Reading a minibinder interface through its mutations

The target is a nucleotidyltransferase domain-containing protein from a Poribacteria bacterium, possibly a single domain of it: MGETMVTPEKAIKTLLRRHEHQQKMARQRAEKAWESLPKLARILSDNYGAERVILFGSLAREEFRINSDIDLAVSGMPTENYFKALGHLLMESLYSCDLVAIEDAPDLLRQRIEEDGVILYDGERDRIN

The starting binder is a helical protein of 71 residues: MSYKKLKKYFKKIKEYYKKGKVDIVIKGMEELEKLASQDWPEEEPKEVKELLKEMKKEFKKFIKKQLKKLK

Predicted structure:
């Protein structure tokens, strides 16, 4: 490392490499988060009785960032199980998780879950012949 | 479990506390105590203790308020 001289062309190339690296890291994080979803959905359905499990938020919109949470919604889960379920998710996931019981959600949040949500589990489909 | 995840858990307890859902809040505090009794990273034990003290104080206020509503 002799002299430090930064030309406009070198500065632009450095910024482009940094941007590309951040995009790669965000995509890798999103892939790992997606890979974890079947396990998290099984915890909610099998252990805590959720009848539906829905992914929403930035991961569902393909906008997941380095500091994004995994946002999960449930319906039909017994209310007394909510905090056991949340605790289990937080211990099991490498990522911070938010858990929403749809029956208790404000109307705006319920609407966003309906618009953006990706169904991960639906017990109604498992019960039919 | 990290201190950040514990703070998120307590935030959810406070949301149900504001809704007046006594049974859920009681279950949330019971489960929180189980989680807090597990091994924690050594670097966080003071912060965990302080957070638990705050949580128990808020829970006592909530219960006292709900008992007034039964009169």
């Amino acid at each position: 490392m002799g002299e430090t001289m930064v030309t406009p062309e070198k500065a632009i190339k450095t910024l482009l490499r940094r941007h590309e690296h951040q995009q790669k890291m965000a995509r890798q994080r999103a892939e790992k988060a997606w890979e974890s979803l079947p396990k998290l959905a099984r915890i909610l359905s099998d252990n805590y009785g959720a009848e539906r499990v829905i992914l929403f938020g930035s991961l569902a919109r393909e906008e997941f960032r380095i500091n994004s949470d995994i946002d999960l919604a449930v319906s039909g889960m017994p209310t007394e199980n909510y905090f056991k379920a949340l605790g289990h998710l937080l211990m099991e996931s490498l990522y911070s998780c938010d858990l929403v019981a749809i029956e208790d959600a404000p109307d705006l949040l319920r609407q966003r879950i309906e618009e953006d949500g990706v169904i991960l589990y639906d017990g109604e489909r498992d019960r039919i012949n | 479990m990290s201190y950040k995840k514990l703070k998120k858990y307590f935030k959810k307890i406070k949301e149900y506390y504001k809704k007046g859902k006594v049974d859920i809040v009681i279950k949330g505090m019971e489960e929180l105590e189980k989680l807090a009794s597990q091994d924690w990273p050594e670097e966080e034990p003071k912060e965990v203790k302080e957070l638990l003290k705050e949580m128990k104080k808020e829970f006592k206020k909530f219960i006292k308020k709900q008992l007034k509503k039964l009169k």

The site centres on a target helix carrying the nonpolar side chains of Y82, F83, L86, L90 and M91, along with G87. Around it lie the target's acidic D69, E80, D98 and D104 and its basic K84. The binder meets this surface with its first two helices and nearby loops. All structures here are modelled, so every effect on binding is a prediction, not a measurement. Each candidate is made from the running best and compared with it, and mutated positions always belong to the binder.

1. I to L at position 13 in helix 1, with I to E at position 24 in helix 2, is predicted to improve binding. L13 rests against target F83 as isoleucine did, while E24 only grazes target T79 and F83. Binder K12 gains contact with target Y82, but binder Y9 and Y16 each lose a hydrogen bond. These mixed changes do not readily explain the gain. Both mutations are kept.

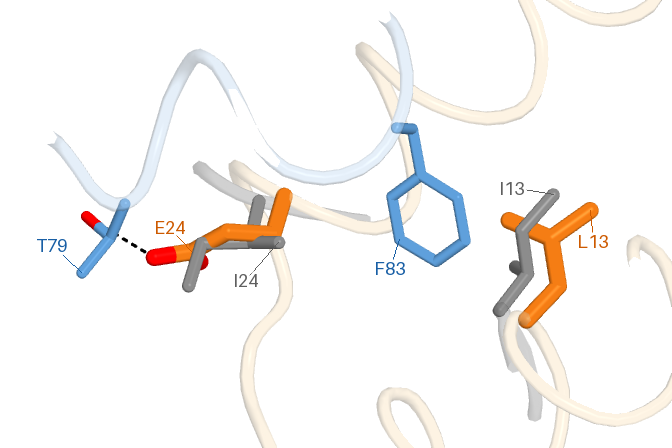
I to L at position 13 and I to E at position 24 near target T79 and F83, with old side chains gray, new ones orange and target residues blue. Only one of the repeated predictions is pictured each time, with dashes for its possible hydrogen bonds; only those that persist from model to model count as bonds in the text.

2. With Y to H at position 9 and E to D at position 24, the modelled interface deteriorates sharply. No reliable bound arrangement emerges. Y9 lies across target F83, L86, G87 and L90 in the running best, and a more polar histidine may suit that greasy patch poorly, though the shorter acid could also contribute. Neither mutation is kept.

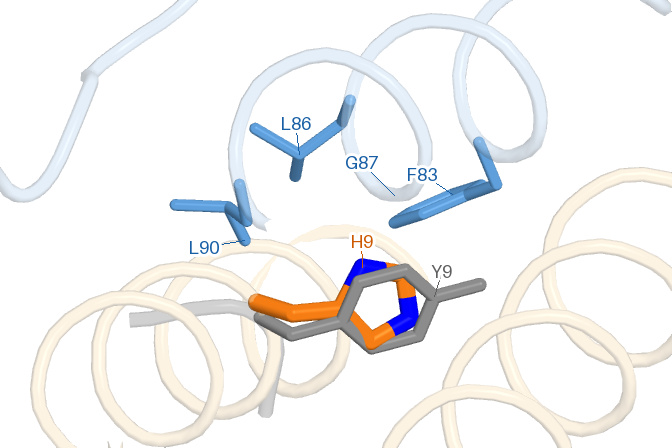
Y to H at position 9, overlaid on the earlier pose, with target F83, L86, G87 and L90.

3. This candidate combines K to Y at position 12, Y to H at position 16 and L to K at position 35. It is predicted to diminish binding greatly, and its placement is uncertain. Tyrosine cannot reproduce the salt bridge from K12 to target D98, while the other mutations put polar groups where the binder meets target Y82, F83 and G87. Any of these could matter, and all are discarded.

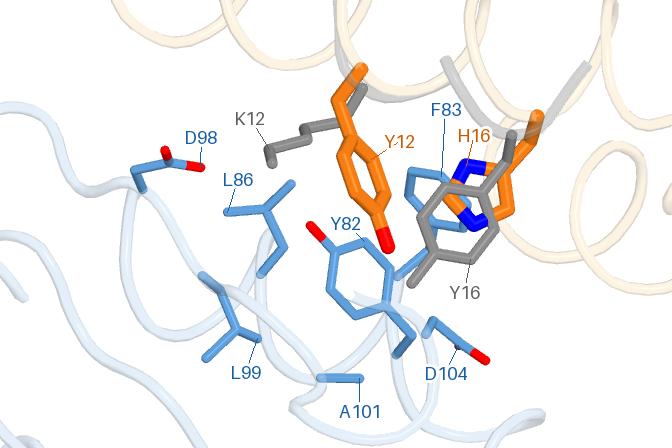
K to Y at position 12 and Y to H at position 16, overlaid on the earlier pose, near target Y82, F83, D98 and D104.

4. Changing K to Y at both position 4 and position 27 is predicted to impair binding. K4, although close to the like-charged target R29, forms a salt bridge with target D69 and a hydrogen bond to the backbone of N67. Y4 retains only the contact with target S96. Since Y27 still touches target E80, the lost polar links are the likelier cause. Both lysines stay.

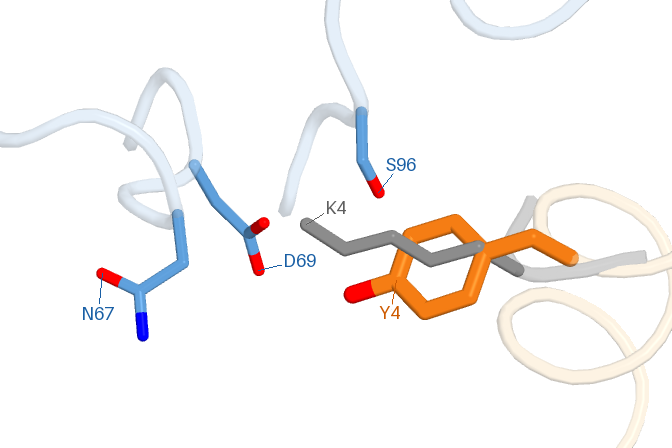
K to Y at position 4, with target N67, D69 and S96.

5. The modelled interface deteriorates with K to R at position 4, E to I at position 31 and L to F at position 35. R4 preserves the bridge to target D69 but loses N67 and S96. I31 and F35 add contacts with target F83 and M91 respectively, so extra nonpolar contact does not guarantee a better design. The running best stands.

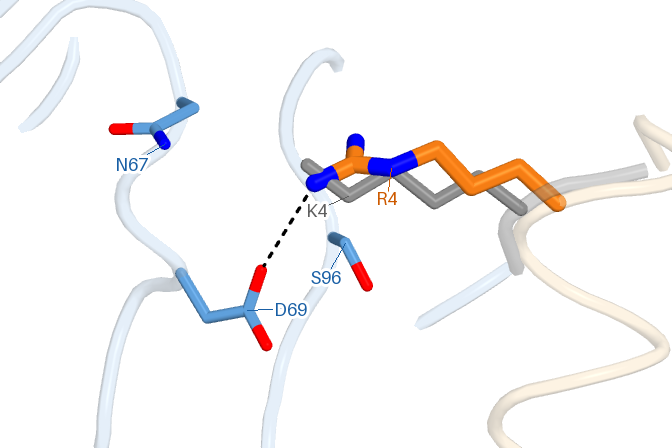
K to R at position 4, with target N67, D69 and S96.

6. Together, M to A at position 1, K to R at position 12 and L to Y at position 13 are predicted to impair binding severely. The model finds no convincing pose. Alanine shortens a side chain that covers target L90 and M91, while the two larger residues may crowd target F83. Their effects cannot be separated, and none is retained.

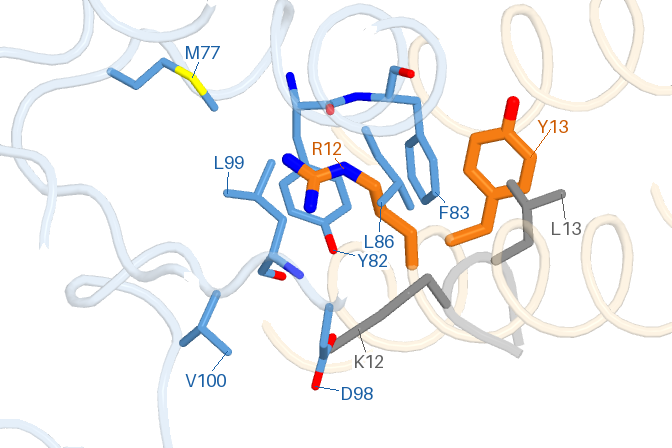
K to R at position 12 and L to Y at position 13, overlaid on the earlier pose, near target Y82, F83, L86 and D98.

7. A single mutation, K to I at position 27 in helix 2, is predicted to boost binding. Lysine touches target E80 without forming a salt bridge. Isoleucine keeps that contact and adds target K84, while binder E24 settles against target T79. Charged side chains have nonpolar stems, and isoleucine plausibly nestles against these without bringing a positive charge near K84. I27 joins the running best.

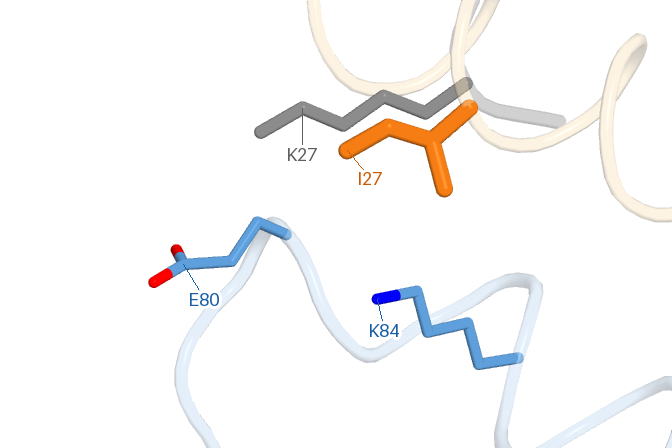
K to I at position 27, with target E80 and K84.

8. With Y to F at position 16, K to R at position 21 and K to N at position 71, the modelled interface improves. F16 holds the same contacts with target Y82 and F83, shedding a hydroxyl that no longer bonds to target D104. R21, in the loop after helix 1, maintains the salt bridge to D104, and position 71 stays off the interface. The unchanged contacts leave the gain unexplained. All three carry forward.

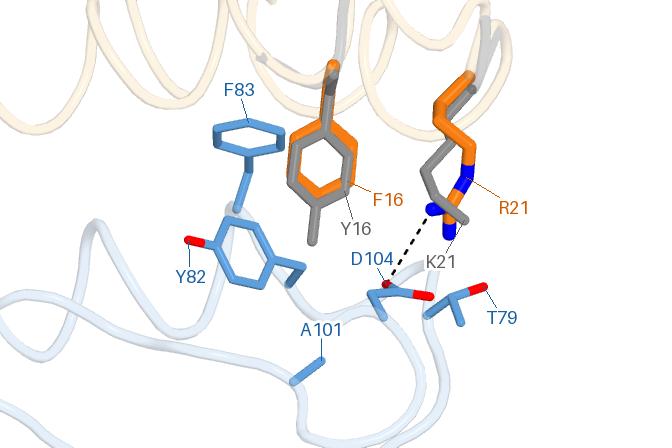
Y to F at position 16 and K to R at position 21, near target Y82, F83 and D104.

9. Next come Y to V at position 9, Y to M at position 17 and V to A at position 25, a set predicted to improve binding. V9 keeps target F83 and L86 but gives up G87 and L90, and binder E31 shifts from target K84 onto F83 and G87. Removing the ring may let helix 2 sit differently. Positions 17 and 25 have no lasting target contact but could act through the fold. All three are adopted.

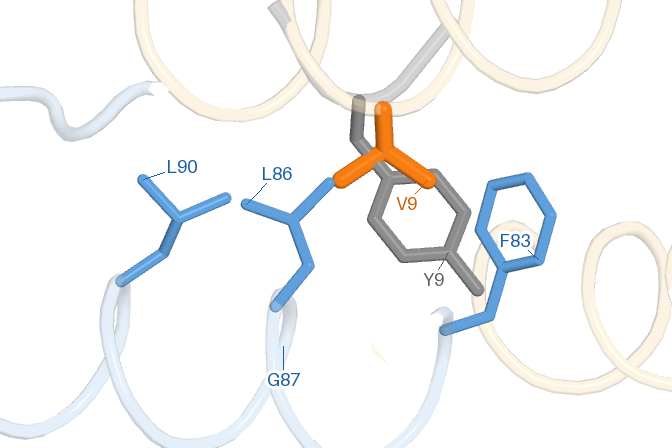
Y to V at position 9, with target F83, L86, G87 and L90.

10. Q to L at position 38, P to E at position 45 and K to D at position 60 are together predicted to boost binding. In the loop after helix 2, Q38 has no stable contact at this stage, whereas L38 meets target M91, a natural nonpolar partner. That is the most direct explanation, although the two helix 3 mutations, away from the target, may contribute. This candidate becomes the running best.

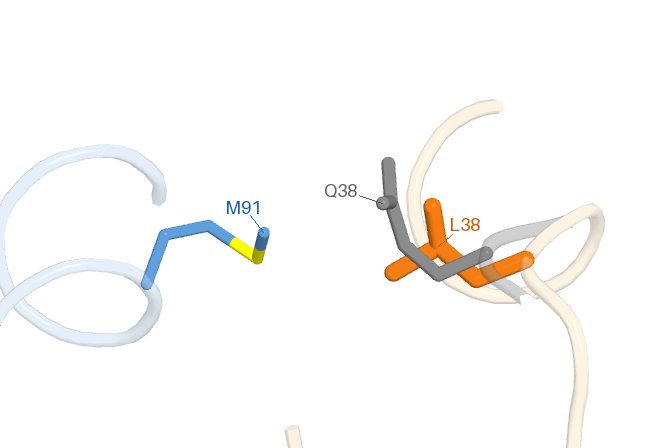
Q to L at position 38, with target M91.

11. Under K to Y at position 8, E to S at position 31 and L to H at position 35, the modelled interface deteriorates markedly. Y8 reaches target L86 and hydrogen-bonds to D98, but the salt bridge to D69 goes, as do binder K4's links to target N67, D69 and S96. S31 scarcely reaches target F83, while H35 still touches M91. Leaving D69 without either lysine is probably costly. The set is dropped.

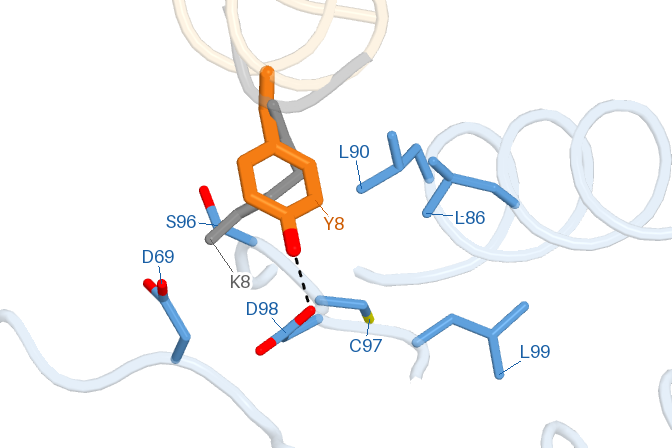
K to Y at position 8, near target D69, L86 and D98.

12. A to V at position 25, K to E at position 34 and L to K at position 67 leave predicted binding essentially unchanged. E34 in helix 2 gains a salt bridge to target K84, and the other two positions make no steady contact. An exposed ion pair may add little because water already stabilizes both charges. The running best remains.

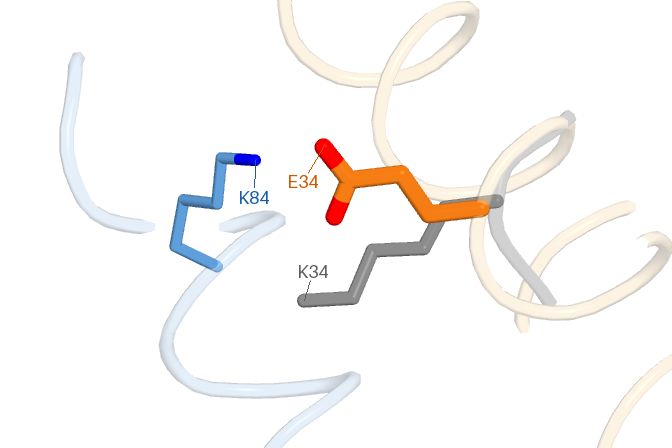
K to E at position 34, with target K84.

13. With V to I at position 9 alone, the modelled interface holds about level. Isoleucine keeps target L86 and trades F83 for L90. This patch seems to accept either branched side chain, with one nonpolar contact standing in for another. V9 stays.

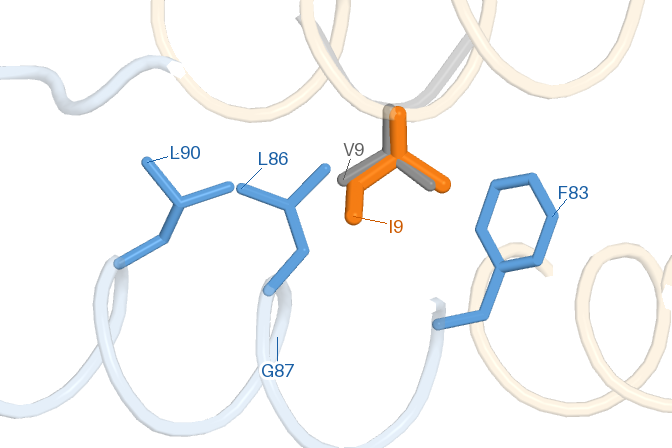
V to I at position 9, with target F83, L86, G87 and L90.

14. Three mutations in helix 1, K to I at position 12, L to F at position 13 and F to L at position 16, are predicted to diminish binding drastically. No dependable pose results. All three original residues touch target F83, and K12 also pairs with target D98. The replacements are all hydrophobic, suggesting that this region needs particular shapes, or that charge, as well. None carries forward.

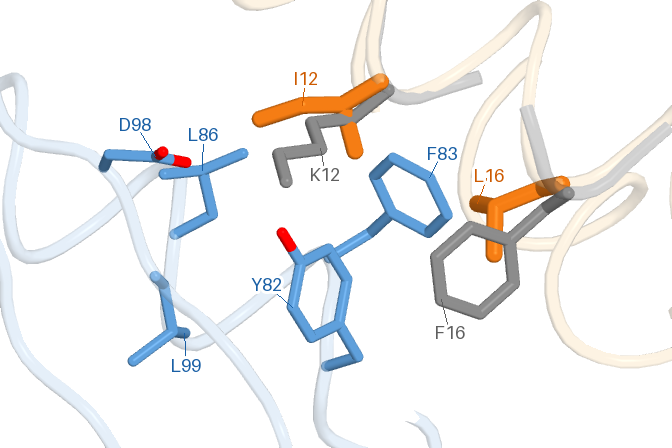
K to I at position 12 and F to L at position 16, overlaid on the earlier pose, near target Y82, F83, L86 and D98.

15. The combination of V to L at position 9, F to S at position 16 and K to Y at position 19 is predicted to impair binding heavily. L9 exchanges target L86 for L90, S16 loses target Y82, and Y19 finds no partner. Binder E24 also loses its hydrogen bond to target T79 and approaches the like-charged D104. Removing the ring at position 16 is a plausible cause, though it is not isolated. All are set aside.

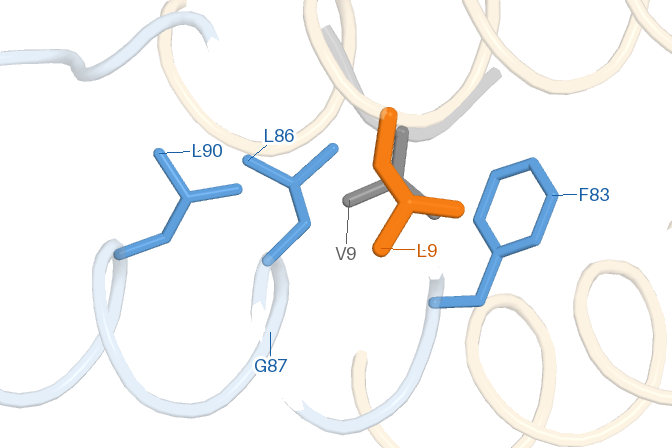
V to L at position 9, with target F83, L86, G87 and L90.

16. When K to R at position 5 accompanies E to L at position 24 and L to F at position 35, the modelled interface deteriorates steeply. R5 adds a backbone hydrogen bond to target L94 but loses Y95 and S96, and binder K4 lets go of target N67 and D69. L24 trades the hydrogen bond to target T79 for contact with F83, and F35 moves from target M91 to G87. The lost polar links may outweigh the gains. The running best is unchanged.

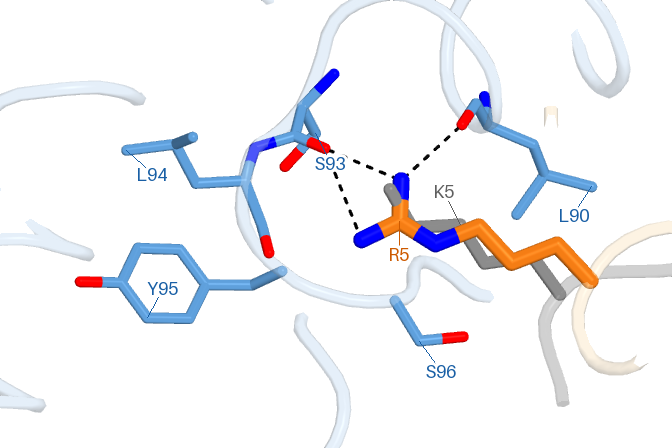
K to R at position 5, with target L90, S93, L94, Y95 and S96.

17. F to Y at position 16, R to V at position 21 and L to I at position 35 are predicted to diminish binding substantially. Y16 keeps target Y82 and F83, as in earlier running bests. Suspicion therefore falls on V21, which cannot bridge to target D104, and I35, which loses target M91 and only brushes G87. These mutations are left behind.

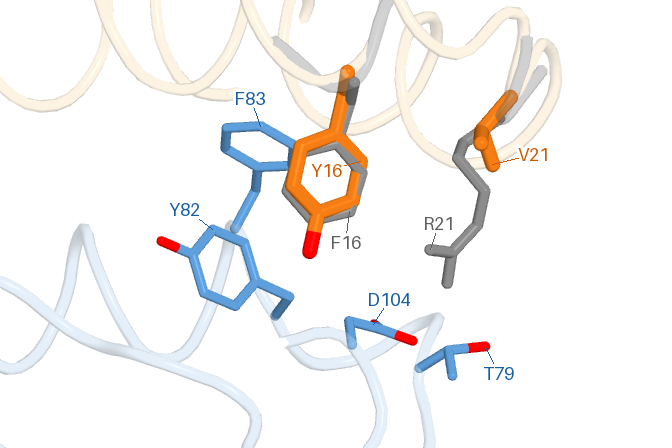
F to Y at position 16 and R to V at position 21, near target Y82, F83 and D104.

18. On its own, E to R at position 31 is predicted to impair binding severely. E31 lies against target F83 and G87, whereas the arginine variant has no trustworthy pose. The longer side chain may not fit so close to the target helix, and its charge may be repelled by target K84. E31 stays.

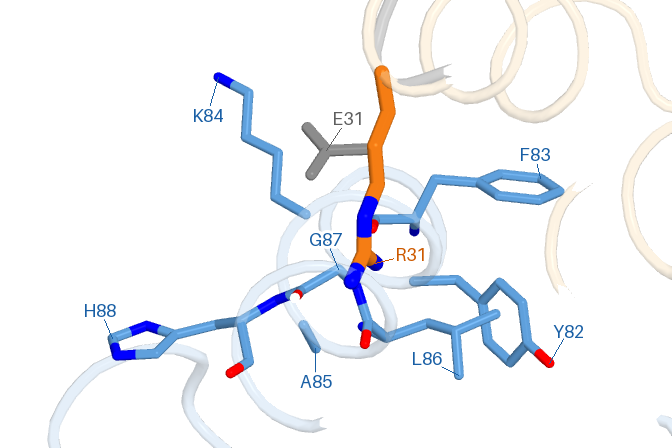
E to R at position 31, overlaid on the earlier pose, near target F83, K84 and G87.

The overall best is candidate 10, which accumulates the mutations of candidates 1, 7, 8, 9 and 10. It has a confidently modelled interface and is predicted to bind far better than the start: MSYKKLKKVFKKLKEFMKKGRVDEAIIGMEELEKLASLDWPEEEEKEVKELLKEMKKEFDKFIKKQLKKLN

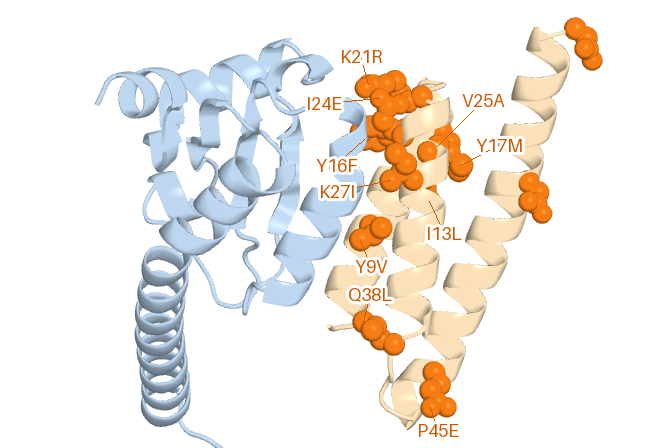
The final complex, with the target pale blue, the binder pale orange and side chains that differ from the start as orange spheres.

The predictions favor a fitted nonpolar centre on the target's Y82, F83 and L86, supplied by binder V or I at position 9, L at 13 and F at 16. Binder M1, L35 and L38 cover target M91, and I27 lies against target E80 and K84. Around this centre they favor positive side chains facing the target's acids: K4 and K8 for D69, K12 for D98 and R21 for D104. Binder K5 hydrogen-bonds to the target backbone at L90 and S93, and binder E24 to target T79.

The clearest thing to avoid is arginine in place of binder E31. The predictions also disfavor candidates that remove the salt bridges to the target's acids, put small or polar residues at positions 9 and 16, enlarge position 13, or replace K12 or L35, even with similar side chains. Those warnings come from combined mutations, so each is less certain individually.